Binder design review: CRISPR-associated protein, VVA1548 family

The target was a CRISPR-associated protein of the VVA1548 family from Gammaproteobacteria.

Target sequence: MTVYLVSRHQGAVEWMNHMGHQYDLHLTHLDSDNKLLAGDTVVGSLPINLVADLTERGVHYLHLSLYIPEHLRGIELSAEQLSQLYAKLEPYRVQRC

Starting minibinder sequence: QARIESSVKDPRDLNFARAAIAFFEANGASDIVVKIIREDPERGSRIAYVFLKVEGKLGSVGLRPARTEAEWERNKALMEMLLRILRAS

Computed backbone of the complex, before any changes:
Amino acid sequence: MTVYLVSRHQGAVEWMNHMGHQYDLHLTHLDSDNKLLAGDTVVGSLPINLVADLTERGVHYLHLSLYIPEHLRGIELSAEQLSQLYAKLEPYRVQRC
Amino acid sequence: QARIESSVKDPRDLNFARAAIAFFEANGASDIVVKIIREDPERGSRIAYVFLKVEGKLGSVGLRPARTEAEWERNKALMEMLLRILRAS
């Protein structure tokens, strides 16, 4: 079972590490390569159609909602700053009609 | 240059980090940073996150200290997978 973090934002990586949410691989995008296996987990903010694809393959999806104020973007954040970010992880399953 | 950031000064963690750096440097990675953190304060286990760039693309991998050949093979498989994904973009 492999946990993928898919995000273009270093703030997401920093937040995951700060909160102790483990991941195995961090990628800036998820391509069509079929390395994902049933039972794997993807954490990210993916388009709904890609989440539907994950659901069909038996891949678990955690939607990461993370707000980083403009003045904090692009810099390494302190532990206090990371603790104060609005963020959550929510599981989703998405089914096409 | 590669650097190691660790909240724990265990020589075994540092040796592990150096091995990971050497593997990635041999495979064309740059901007390598290894961040060693305590995974769970109650468990006392550690994880090494390796951040890097390959062909202009950023990625990272979480590696656990290997105590068995199987655990090392898992680490190696993850490192190789990251390289393949970043190179293929």

All structures and changes in binding described here were predicted by computation, and none was measured.

Round 1. L78K replaced a leucine in the binder's second helix that rested against the target's Asp24. The variant scored level with the starting design, which remained the parent. Lys78 formed a salt bridge to Asp24, but the binder's Arg74 lost its own, so one charge pair probably just replaced another.

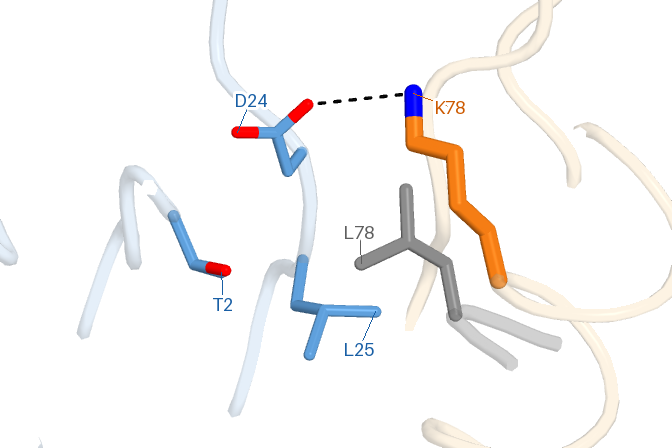
L78K is shown with the old side chain in gray, the new one in orange, and target residues Thr2, Asp24 and Leu25 in blue. Each close-up shows one of several predicted models, with close polar atoms joined by dashes; some don't hold up in repeat predictions, and the text doesn't count them.

Round 2. F51I changed a phenylalanine on the binder's second strand that packed against target Val13. It ranked lower than the parent and was dropped. No reliable bound arrangement was predicted, leaving the cause uncertain, though a shorter, branched side chain may cover Val13 less well than an aromatic ring.

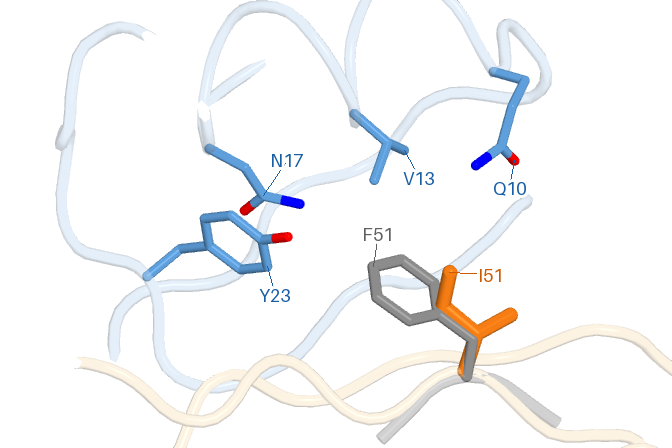
F51I is shown with target residues Gln10, Val13, Asn17 and Tyr23.

Round 3. L78K/R84E paired the lysine substitution beside target Asp24 with a charge reversal in the same helix, where Arg84 lay against the target's likewise positive Lys35. The modelled interface improved greatly, and this variant became the parent. Glu84 formed a salt bridge with Lys35, Lys78 again took over Asp24 from Arg74, and binder Ser60 gained a hydrogen bond to target His26. Since L78K alone had been neutral, the gain most likely came from turning repulsion into attraction at position 84.

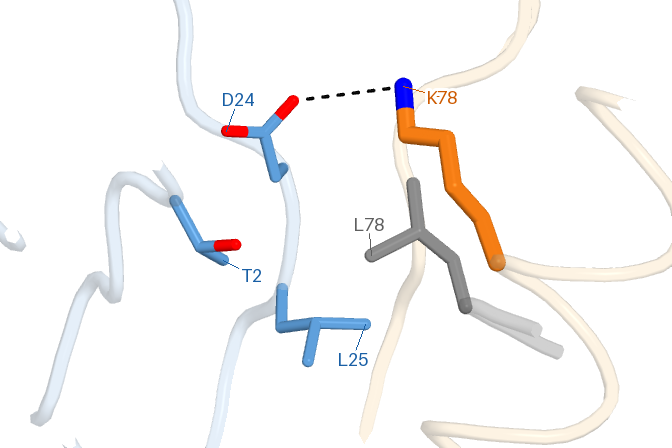
The L78K substitution is shown beside target Thr2, Asp24 and Leu25.

Round 4. S60Y altered the binder's third strand, where Ser60 hydrogen-bonded to target Tyr23 and His26 and also paired backbone to backbone with His26. The variant scored far below the parent. It could not be placed on the target with confidence, plausibly because a bulky ring does not fit where the two backbones run so close together.

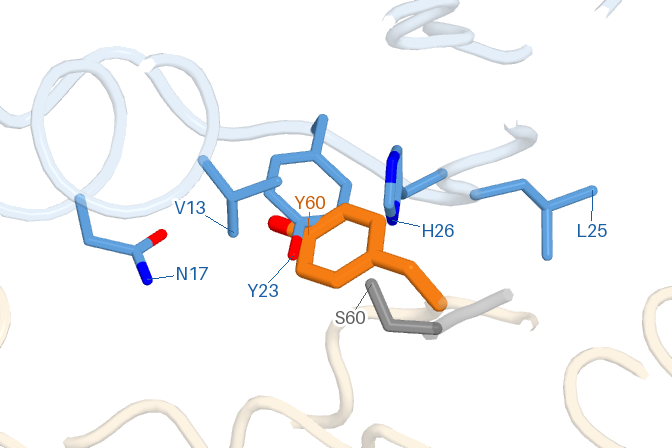
S60Y is laid onto the parent's pose, with target Val13, Asn17, Tyr23, Leu25 and His26.

Round 5. T68S/I85V changed a binder loop threonine with no lasting target contact and a second-helix isoleucine that touched target Leu27 and Lys35. The modelled interface deteriorated sharply. Ser68 also made no stable contact, while Val85 kept Leu27 but no longer reached Lys35. The shorter side chain at 85 was the likelier cause, although this round did not separate the substitutions.

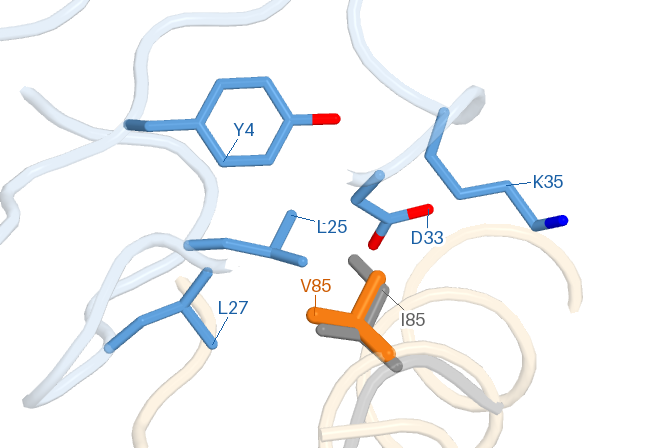
I85V is shown among target Tyr4, Leu25, Leu27, Asp33 and Lys35.

Round 6. E5K/Y49S/F51N/R64H changed two loop and two strand residues. In the binder's loops, Glu5 sat near the like charge of target Glu76, and Arg64 hydrogen-bonded to target Gln22. On the second strand, Tyr49 lay against target Asn17 and Tyr23, and Phe51 against Val13. The combination ranked far lower, and no dependable complex emerged. Trading both rings for small polar groups probably removed important packing, but the blame could not be assigned to any one substitution.

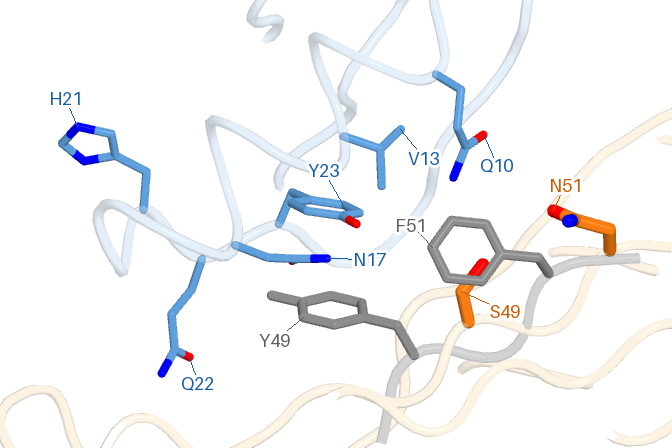
Y49S and F51N are shown with target residues including Val13, Asn17 and Tyr23.

Round 7. K78R exchanged the binder lysine that formed a salt bridge with target Asp24 for another positive residue. It scored below the parent. Arg78 kept both the packing and the salt bridge, but binder Ser60 lost the hydrogen bond it had gained to target His26. The larger guanidinium group may have shifted the fit, suggesting that charge alone was not sufficient here.

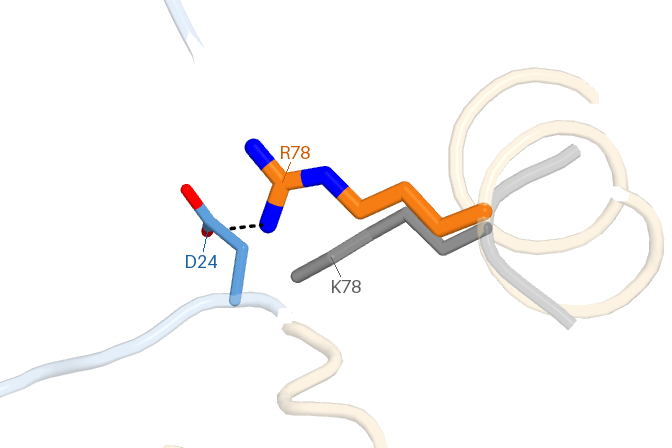
K78R is shown next to target Asp24.

Round 8. A2S/Y49F/F51S/S60R combined a change at binder Ala2, which had no persistent contact, with changes to Tyr49 and Phe51, which covered target Asn17, Tyr23 and Val13, and to Ser60, which bonded to target Tyr23 and His26. The variant fell far below the parent in rank. Its placement was too uncertain to read contacts from. Crowding by Arg60 and loss of the ring at 51 would both agree with earlier rounds, while the effect of Y49F remained unknown.

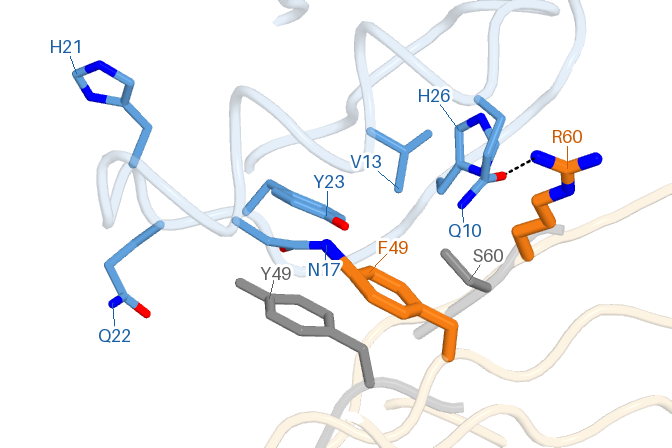
S60R and Y49F are shown with target residues including Asn17, Tyr23 and His26.

Round 9. E39P/F51Y replaced a binder loop glutamate that touched and hydrogen-bonded to target Gln22, and added a hydroxyl to the ring on target Val13. The ranking was essentially unchanged, and the parent was kept. Pro39 lay against target Gly20 and Gln22, and Tyr51 held Val13 while hydrogen-bonding to target Asn17. Binder Ser60 lost a hydrogen bond to His26. Gains and losses may have cancelled, and position 51 appeared to tolerate another aromatic residue.

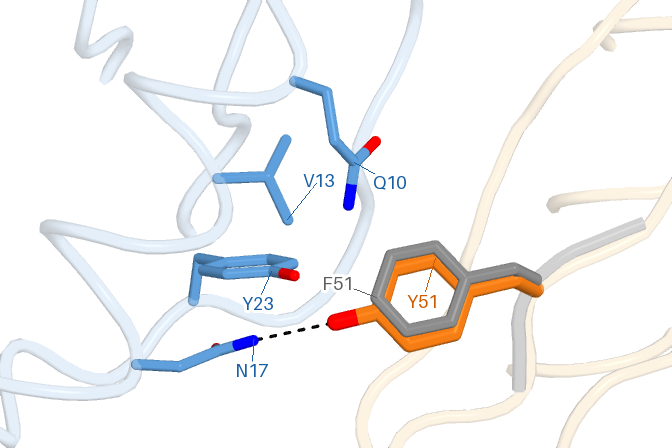
F51Y is shown facing target Gln10, Val13, Asn17 and Tyr23.

Round 10. I85L swapped the binder isoleucine lying against target Leu27 and Lys35 for its isomer. The variant ranked higher and became the parent. Leu85 touched the same residues, so the contacts did not explain the gain. Leucine branches farther from the backbone and generally suits helices better, and either property could have helped.

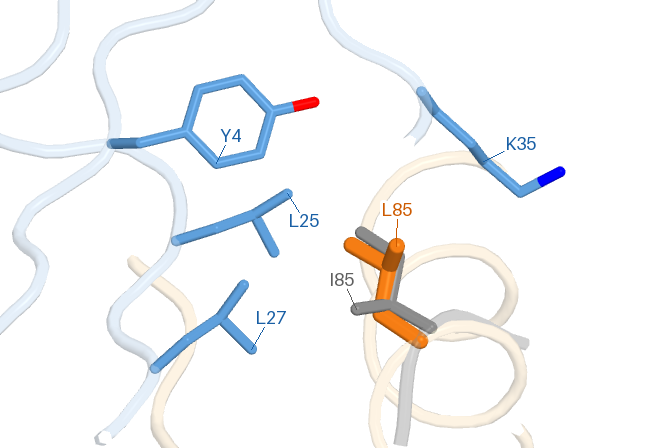
I85L is shown with target Tyr4, Leu25, Leu27 and Lys35.

Round 11. E39T put a shorter, neutral residue in place of the loop glutamate that hydrogen-bonded to target Gln22. The modelled interface improved, and the substitution was carried forward. Thr39 only grazed Gln22. The glutamate's hydrogen bond was apparently dispensable, but no new contact accounted for the improvement.

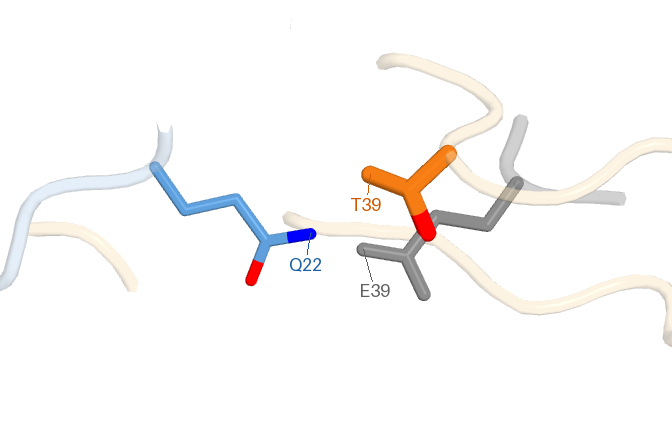
E39T is shown beside target Gln22.

Round 12. Y49W/F51S/R64D/L85K altered the binder's rings over target Asn17, Tyr23 and Val13, along with Arg64, which by then had no stable contact, and Leu85, which met target Leu27 and Lys35. It scored far below the parent, and the prediction gave no trustworthy binding mode. Losing the ring at 51 and placing a lysine near the target's Leu27 and positive Lys35 were both plausible liabilities, though neither was tested alone.

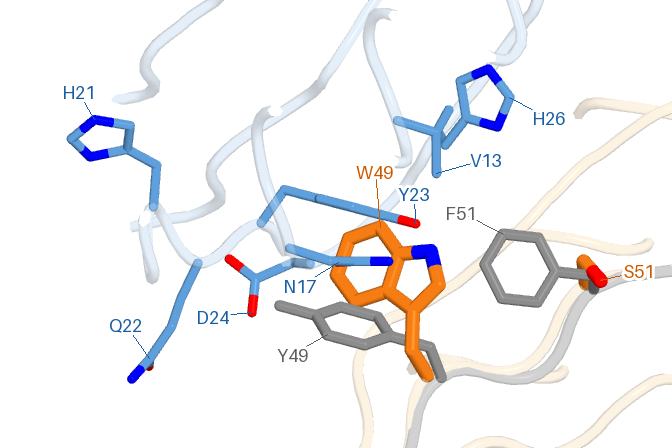
Y49W and F51S are laid onto the parent's pose, with target residues including Val13, Asn17 and Tyr23.

Round 13. L85I restored isoleucine where the binder's leucine packed against target Leu27 and Lys35, now with Thr39 present. The variant ranked lower, so leucine stayed. Ile85 touched only Leu27 this time. Because it had reached Lys35 in an earlier parent, the preference for leucine probably reflected overall fit more than that particular contact.

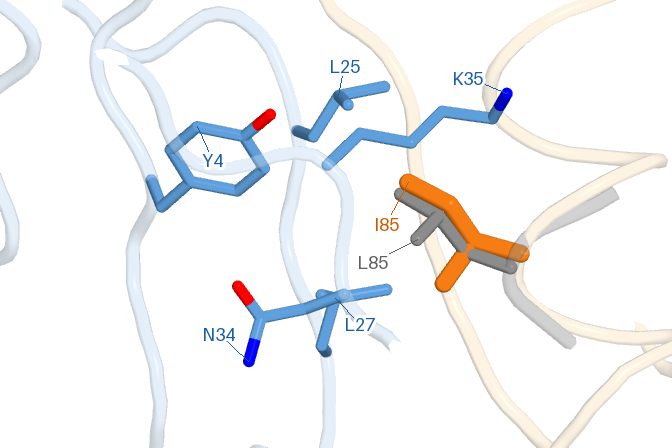
L85I is shown among target Tyr4, Leu25, Leu27, Asn34 and Lys35.

Round 14. I37S replaced a binder loop isoleucine that leaned on target Asn17. The variant scored about the same as the parent and was not adopted. Ser37 made no lasting contact with the target, which suggested that the packing at this position contributed little.

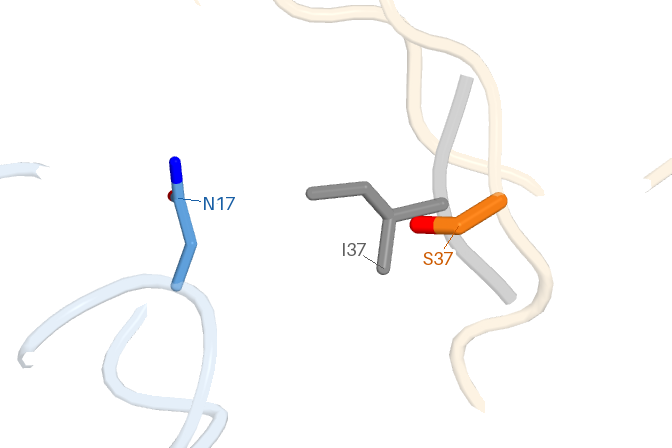
I37S is shown near target Asn17.

Round 15. Y49E introduced a negative charge in place of the binder tyrosine lying against target Asn17 and Tyr23. The modelled interface deteriorated severely, and the binder had no well-defined position on the target. A flexible, charged side chain presumably could not supply the broad packing surface of the ring.

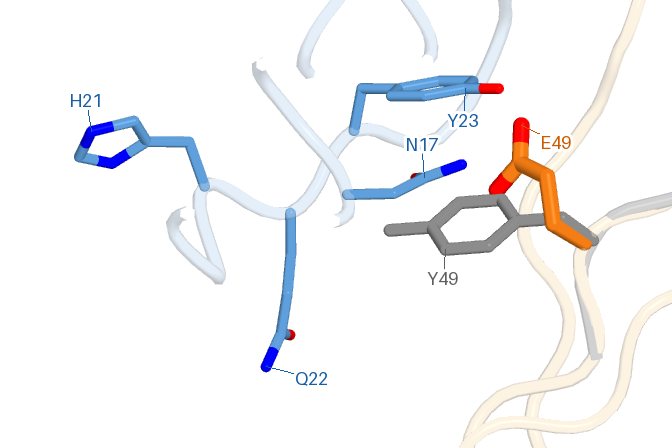
Y49E is laid onto the parent's pose, with target Asn17, His21, Gln22 and Tyr23.

Round 16. Y49K placed a positive charge at the same site, where tyrosine covered target Asn17 and Tyr23. This too ranked far lower, again without a reliable complex. With both charges faring so poorly, loss of the tyrosine's packing or burial of a charged group was a better explanation than the sign of the charge.

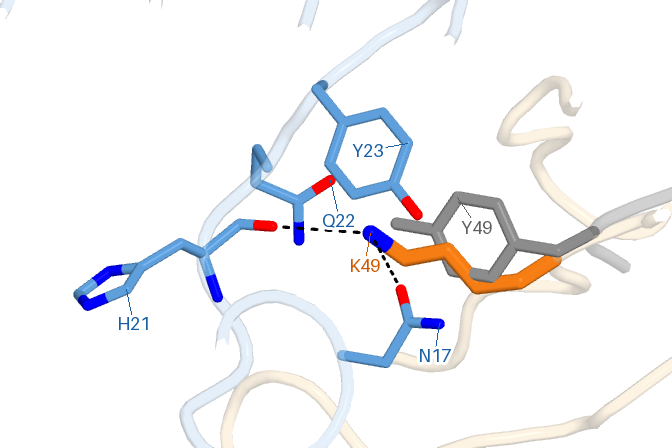
Y49K is shown with target Asn17, His21, Gln22 and Tyr23.

Round 17. L85V shortened the binder's helix residue that contacted target Leu27 and Lys35. The result scored far below the parent. As in round 5, Val85 retained Leu27 and lost Lys35, this time with no accompanying substitution. The order of leucine, then isoleucine, then valine suggested that both reach and the position of the branch mattered.

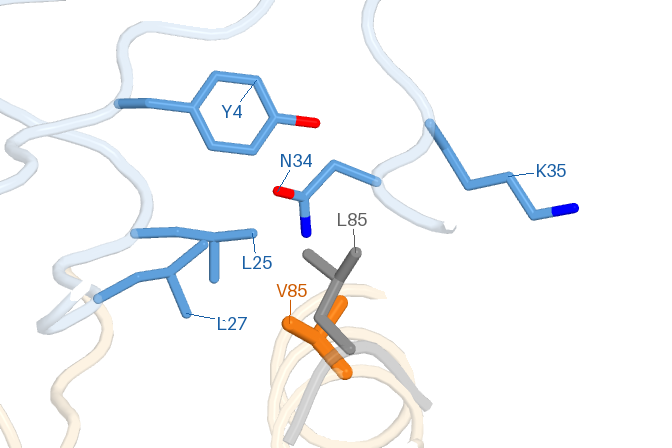
L85V is shown beside target Tyr4, Leu25, Leu27, Asn34 and Lys35.

Round 18. L58I/L82F/E84D/L86I changed the binder's third strand and second helix. Leu58 had brushed target His26 and Thr28, Leu82 had packed against target Leu25, Glu84 had paired with target Lys35, and Leu86 had lightly touched target Leu27. The variant ranked alongside the parent, which was retained. Ile58 settled against Thr28, Phe82 spanned Leu25 and Leu27, and Ile86 met Leu27 more fully. However, the shorter Asp84 lost the salt bridge, binder Ser60 lost a hydrogen bond to His26, and binder Met81 left Leu25. The added packing may have offset these losses.

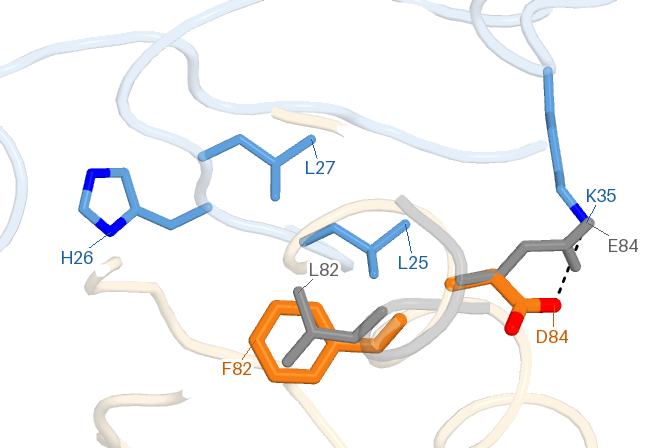
L82F and E84D are shown with target Leu25, His26, Leu27 and Lys35.

Round 19. I36F/I37S/T39K/S89Q changed Ile36 on the binder's first strand, which had no stable target contact, and three loop residues. Of these, Ile37 rested on target Asn17, Thr39 grazed target Gln22, and the terminal Ser89 just reached target Asp31. The variant scored above the parent and replaced it. Gln89 packed against target His29 and hydrogen-bonded to its backbone, while the other new residues made no lasting contacts. Elsewhere, binder Lys35 gained a salt bridge to target Glu76, and binder Arg38 and Arg64 hydrogen-bonded to the target's His18 backbone and Gln22, respectively. The gain could have come from the terminal contact, an adjustment around residues 35 to 39, or both.

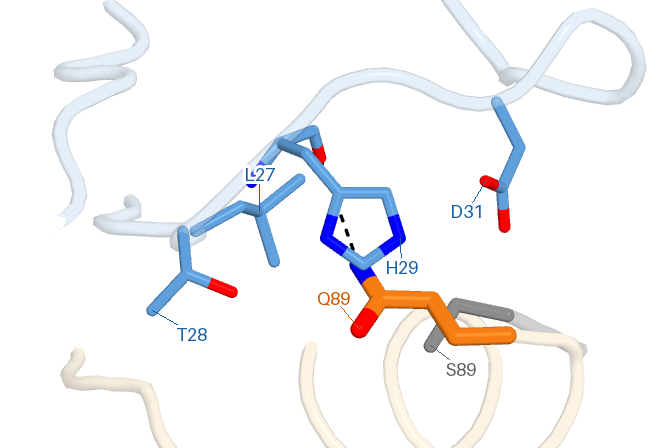
S89Q is shown with target Leu27, Thr28, His29 and Asp31.

The round 19 variant was the best overall. It carried I36F/I37S/E39K/L78K/R84E/I85L/S89Q relative to the starting design, ranked far higher than that design, and had a confidently predicted interface.

Final sequence: QARIESSVKDPRDLNFARAAIAFFEANGASDIVVKFSRKDPERGSRIAYVFLKVEGKLGSVGLRPARTEAEWERNKAKMEMLLELLRAQ

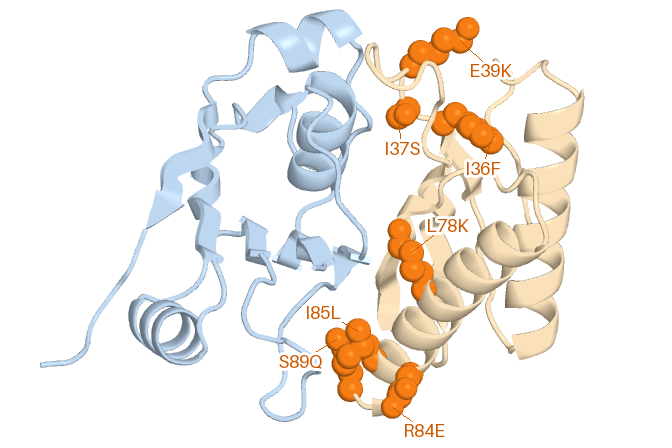
The whole final complex is shown with the target in pale blue, the binder in pale orange, and side chains that differ from the start as orange spheres.

Taken together, the predictions favored a binder whose third strand paired with the target's backbone, Ser60 with His26 and Gly62 with Asp24. Position 60 suited a small hydrogen-bonding side chain. On the second strand, they favored aromatic rings: Tyr49 against target Asn17 and Tyr23, and Phe51, or possibly tyrosine, against target Val13. Binder Val61, Met81 and Leu82 gave hydrophobic cover to target Leu25, and leucine was the best residue tried at 85, against target Leu27 and Lys35.

Around this core, the predictions favored complementary charges, above all binder Glu84 opposite target Lys35. Lysine was preferred to arginine at 78, opposite target Asp24. The contacts of binder Lys35, Arg38, Arg64 and Gln89 accompanied a gain but were not tested individually, and loop positions 37 and 39 tolerated change. The substitutions to avoid, as modelled, were a charged residue at 49, loss of the ring at 51, bulk at 60, a positive charge facing target Lys35, and isoleucine or especially valine at 85.